The target is an HTH marR-type domain-containing protein.

Target sequence: MRRVARNGDENRILLVLLLRLVGDFRKILEPLRVTPSQAGVLLYLSHHPDARVTDTATALGVSLATLSRTVTALMHKRWVAKRRAVKDDRVVVLSLTRRGNTLARQIEQRGRPVSATLGERGRRALGMIPKGRRA

Starting minibinder sequence: SLVEVFKEVIKEKYEKNGGKPSEEAAENLARFLAELAGGNPEKREVVKNVLKQISIEDLMELMFFFMAFGQ

All structures and effects on binding here are computed predictions, not measurements.

## Variant 1

What happens with F to P at position 32 and E to K at position 61? Binder F32 touches target L21 and L118, while binder E61 forms a salt bridge with target R26.

Predicted affinity is far lower than at the start, and no reliable complex emerges. Proline may break the second helix, and lysine may repel target R26.

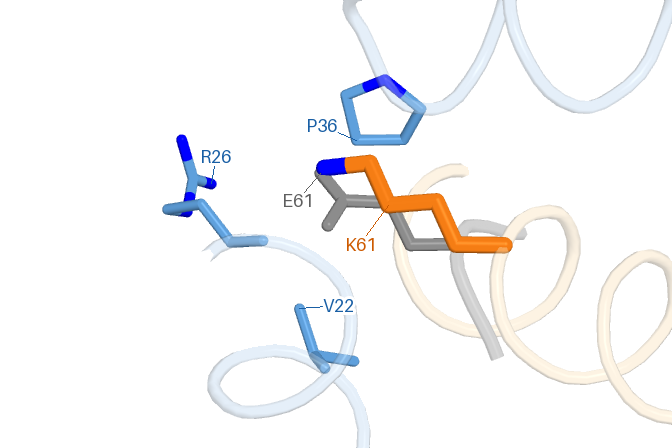
E to K at position 61 (old side chain gray, new orange), with target V22, R26 and P36 in blue. Throughout, dashed lines are the polar contacts of just the one model drawn; the text counts only contacts that most of the models share.

## Variant 2

Binder V46 contacts target E10 and L14, and binder A68 contacts target L43. What follows from V to I at position 46 and A to K at position 68?

The ranking barely moves. Isoleucine meets target N7, E10 and N11, and lysine adds polar contacts with target H47 and E108. Binder F69 loses target I107, perhaps offsetting these gains.

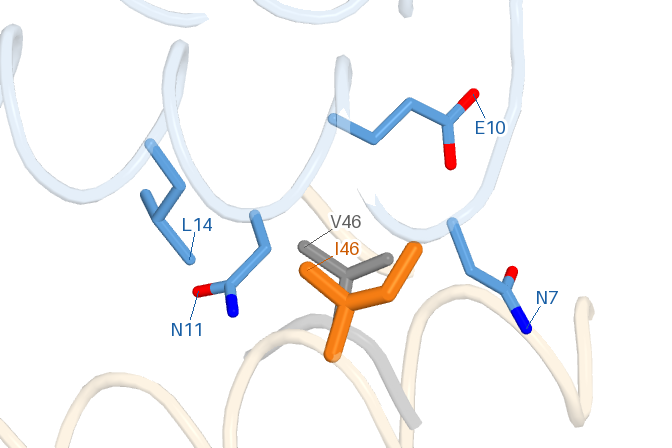
V to I at position 46, near target N7, E10, N11 and L14.

## Variant 3

How do Y to H at position 14 and M to P at position 67 fare? The tyrosine grazes target G61, and the methionine rests on target L60.

This variant ranks far worse. Histidine still grazes target G61, but proline makes no lasting contact and may distort the fourth helix, where neighboring residues lose target F25 and V114.

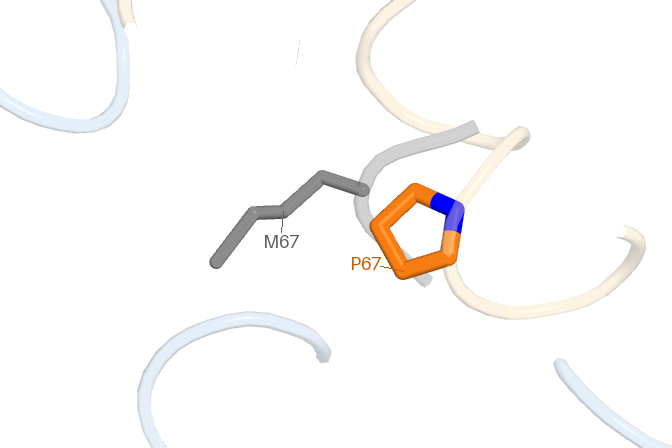
M to P at position 67, with the old binder overlaid on the new pose.

## Variant 4

What about S to N at position 22 and L to D at position 62? The serine hydrogen-bonds to target A59's backbone, and the leucine lies against target L18, L21 and V22.

The pair is predicted to diminish binding greatly, leaving no dependable pose. Burying a charge among nonpolar side chains is a likely cause.

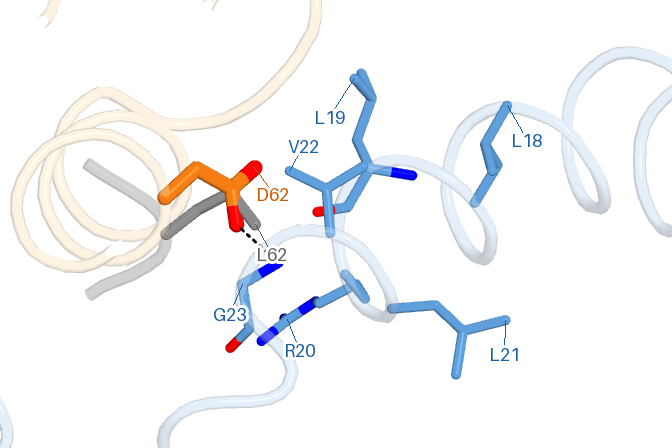
L to D at position 62, near target L18, L21 and V22.

## Variant 5

Binder L36 touches target G122 and L126, while binder E42 sits near the like-charged target E10. What do L to I at position 36 and E to K at position 42 do?

They are predicted to boost binding, and this becomes the running best. Isoleucine keeps both contacts, lysine forms a salt bridge with target E10, and binder E35 pairs with target R123. Turning repulsion into attraction plausibly helps, though neither mutation is tested alone.

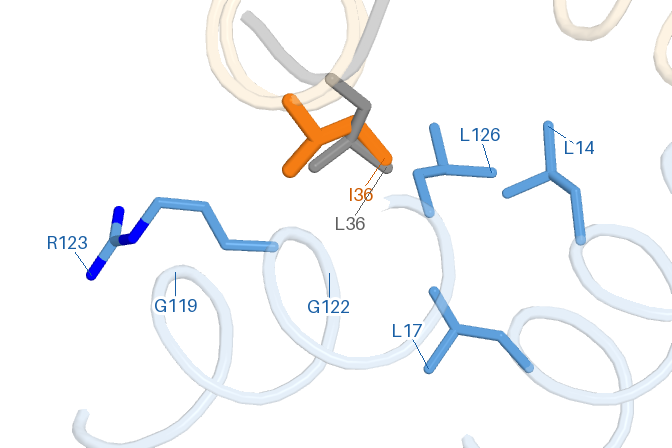
L to I at position 36, near target G122, R123 and L126.

## Variant 6

What comes of K to M at position 43, E to D at position 61, F to W at position 64 and M to Y at position 67? The old residues' target partners include, respectively, L126; R26; F25 and P36; and Y44 and L60.

Predicted affinity is higher, and all four carry forward. Methionine meets target E10 and I129, and aspartate retains the salt bridge to target R26. Tryptophan spans target P36, S37, G40, L60 and V62, while tyrosine keeps target Y44 and L60. Larger rings may fill this surface better, but the contributions cannot be separated.

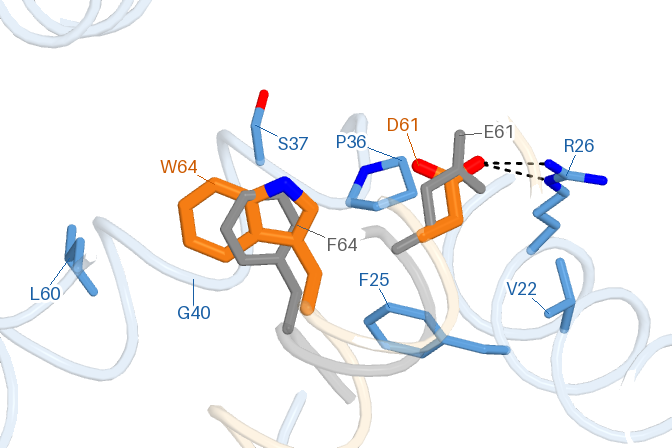
F to W at position 64 and E to D at position 61, near target R26, P36, S37 and L60.

## Variant 7

Binder P21 brushes target G61, and binder W64 covers the patch around target P36. How do P to A at position 21 and W to N at position 64 compare?

Predicted binding is essentially unchanged. Alanine still brushes target G61, and asparagine only skims the patch. The contacts do not explain why losing so much packing is tolerated.

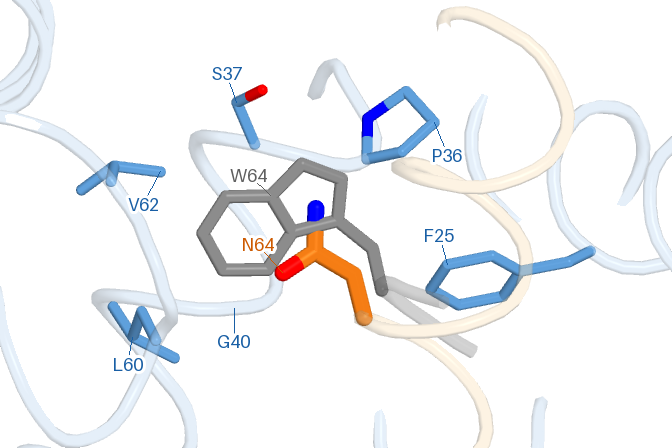
W to N at position 64, near target P36, S37, G40 and L60.

## Variant 8

What results from S to N at position 22 and F to Y at position 69? The serine contacts target A59 and L60, and the phenylalanine's partners include target F25, I107 and S115.

The variant ranks level with the running best. Asparagine hydrogen-bonds to the target backbone at A59 and L60, and tyrosine does so at I107. These bonds may merely repay the cost of displacing water. Asparagine's tolerance here also points toward aspartate as the problem in variant 4.

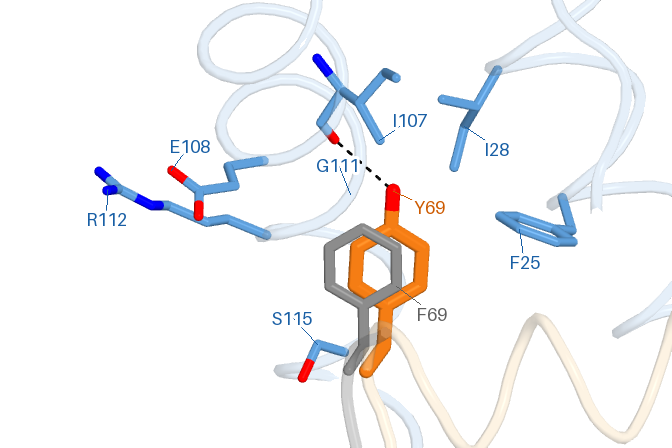
F to Y at position 69, near target F25, I107 and S115.

## Variant 9

Binder K42 pairs with target E10, which binder V46 also touches. What happens with K to W at position 42 and V to L at position 46?

The design is predicted to bind far more weakly, and its placement is uncertain. Losing the salt bridge while adding bulk may unsettle the third helix's fit.

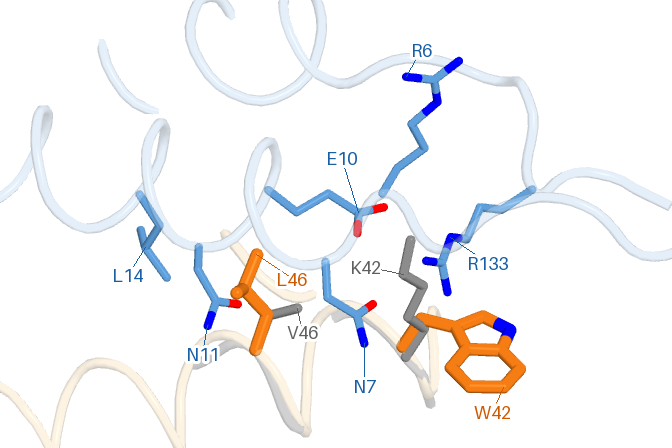
K to W at position 42 and V to L at position 46, overlaid on the earlier pose near target E10 and L14.

## Variant 10

And K to H at position 42 with F to Y at position 65? The lysine pairs with target E10, and the phenylalanine contacts target F25, V114, S115 and L118.

Predicted affinity is lower. Histidine touches target N7 and hydrogen-bonds to target E10, while tyrosine loses target S115. Weaker charge attraction or a hydroxyl in nonpolar surroundings could be responsible.

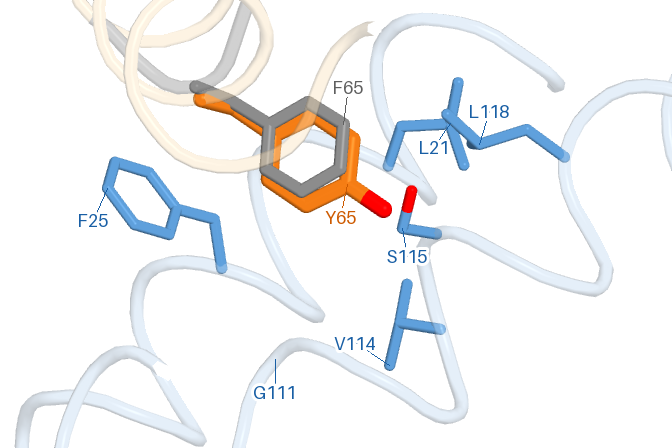
F to Y at position 65, near target F25, V114 and L118.

## Variant 11

What follows from F to K at position 32, D to N at position 61, and F to L at positions 66 and 69? Binder F32 and F66 share target L118, binder D61 pairs with target R26, and binder F69 reaches target F25 and I107.

The combination ranks far worse, and the binder shifts. Contact with target L118 survives, but the salt bridge and the contact with target I107 disappear. Stripping away aromatic packing and a charge pair together probably loosens the fit.

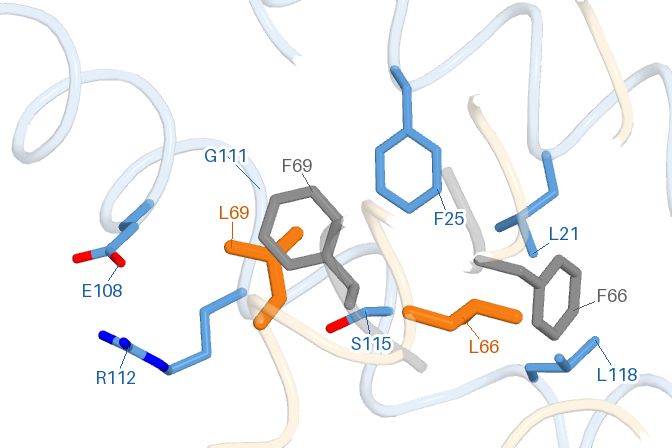
F to L at positions 66 and 69, near target F25, S115 and L118.

## Variant 12

Binder A68 now scarcely reaches target L43, while binder F69 lies against target F25 and I107. What do A to I at position 68 and F to Y at position 69 bring?

The variant is predicted to bind more tightly and becomes the running best. Isoleucine nestles among target F25, A39, G40 and L43, and tyrosine hydrogen-bonds to target I107's backbone. Variant 8 included this tyrosine without a gain, hinting that filling the pocket matters, although isoleucine is never tested alone.

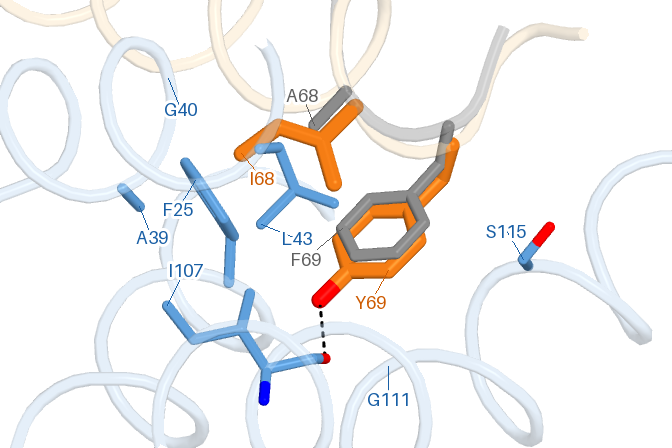
A to I at position 68 and F to Y at position 69, near target F25, L43 and I107.

## Variant 13

How do E to L at position 57 and F to A at position 65 fare? The glutamate grazes target R26, and the phenylalanine contacts target F25, V114 and L118.

Predicted affinity holds about steady. Leucine remains peripheral, and alanine keeps only target F25. Binder Y69 trades some contacts for target I28 and V114, possibly compensating.

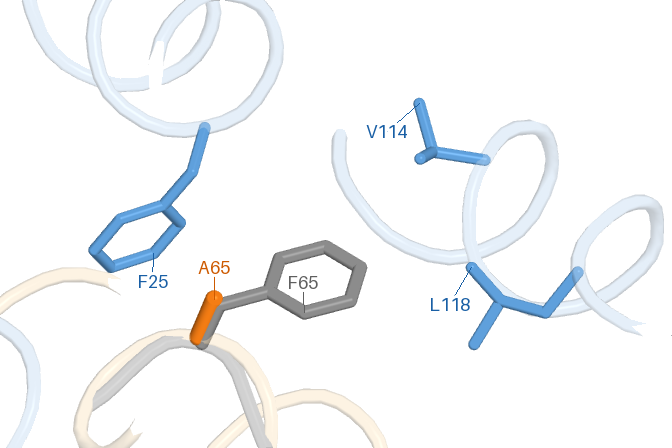
F to A at position 65, near target F25, V114 and L118.

## Variant 14

What about F to L at positions 32 and 66, L to M at position 33 and D to E at position 58? Both phenylalanines touch target L118, the leucine skims target L14 and L18, and the aspartate pairs with target R26.

These conservative mutations are predicted to diminish binding sharply, with no trustworthy pose. As in variant 11, losing both rings is a plausible but unproven cause.

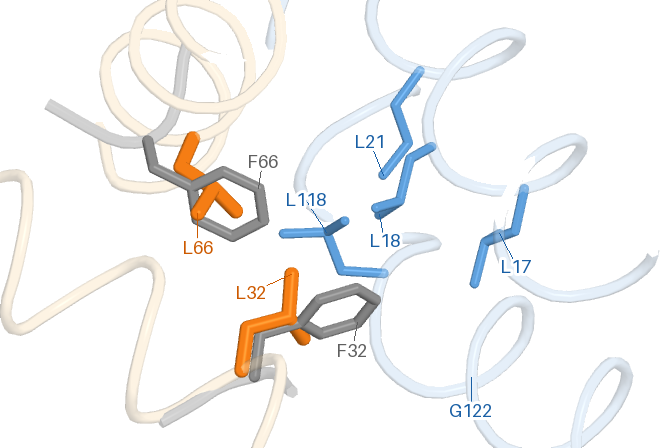
F to L at positions 32 and 66, overlaid on the earlier pose near target L17, L21 and L118.

## Variant 15

What results from L to F at position 33, A to M at position 37, M to F at position 43 and W to L at position 64? On the target, these respectively skim L14 and L18, touch nothing steadily, contact E10 and I129, and cover the P36 patch.

The ranking is much the same. Binder F33 settles against target L14 and L18, binder M37 stays free, and binder F43 meets target E10 and L126. Binder L64 keeps only target P36 and L60, so gains and losses may cancel.

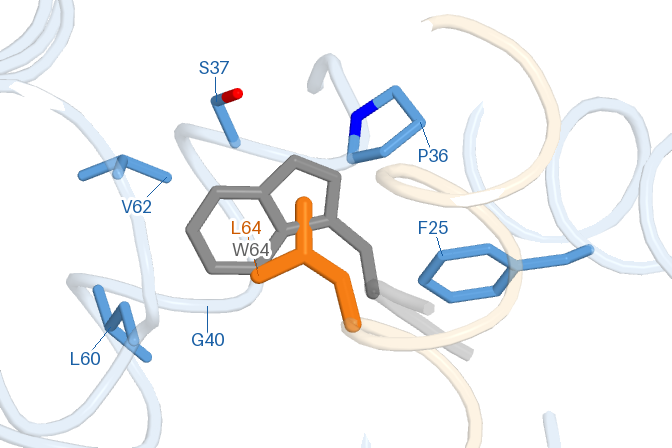
W to L at position 64, near target F25, P36 and L60.

## Variant 16

Binder V50 contacts target N11, L14 and L15, and binder I68 occupies the pocket beside target F25. What happens with V to G at position 50 and I to R at position 68?

Predicted affinity is far lower, with no convincing complex. Glycine removes packing and may weaken its helix. Arginine may crowd the pocket, though lysine's tolerance in variant 2 argues against blaming charge alone.

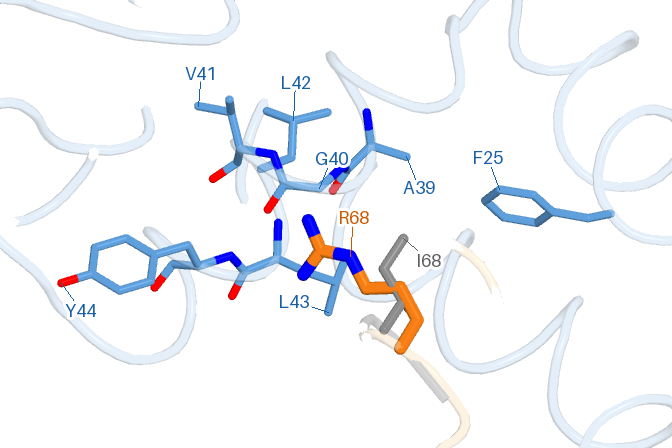
I to R at position 68, overlaid on the earlier pose near target F25, A39, G40 and L43.

## What the predictions favor

Variant 12 is the overall best, ranking far better than the start and combining the mutations of variants 5, 6 and 12.

Final sequence: SLVEVFKEVIKEKYEKNGGKPSEEAAENLARFLAEIAGGNPKMREVVKNVLKQISIEDLMDLMWFFYIYGQ

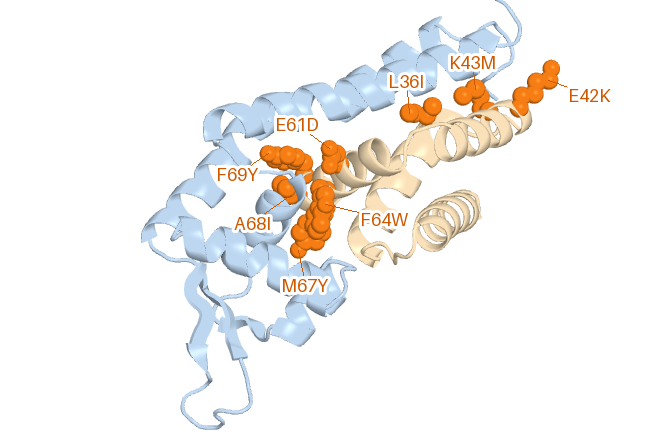
The final complex, with the target pale blue, the binder pale orange and mutated side chains as orange spheres.

The predictions favor a largely nonpolar interface centered on the binder's fourth helix. That means leucine at 62 against target L18, L21 and V22, isoleucine at 68 beside target F25, and an aromatic ring at 69. Binder F32 and F66 against target L118, and binder V50 against target L14 and L15, also appear worth keeping.

Charges should complement the target, with acidic binder residues at 58 and 61 facing target R26. Lysine at binder position 42 is favored near target E10, although that salt bridge is not among the final model's contacts. Binder positions 64 and 65 tolerate smaller side chains in the combinations tried.

Because mutations come in groups, the cautions are inferences: avoid proline or glycine in the contacting helices, a charge at 62, loss of the charge pairs, and removal of both rings at 32 and 66.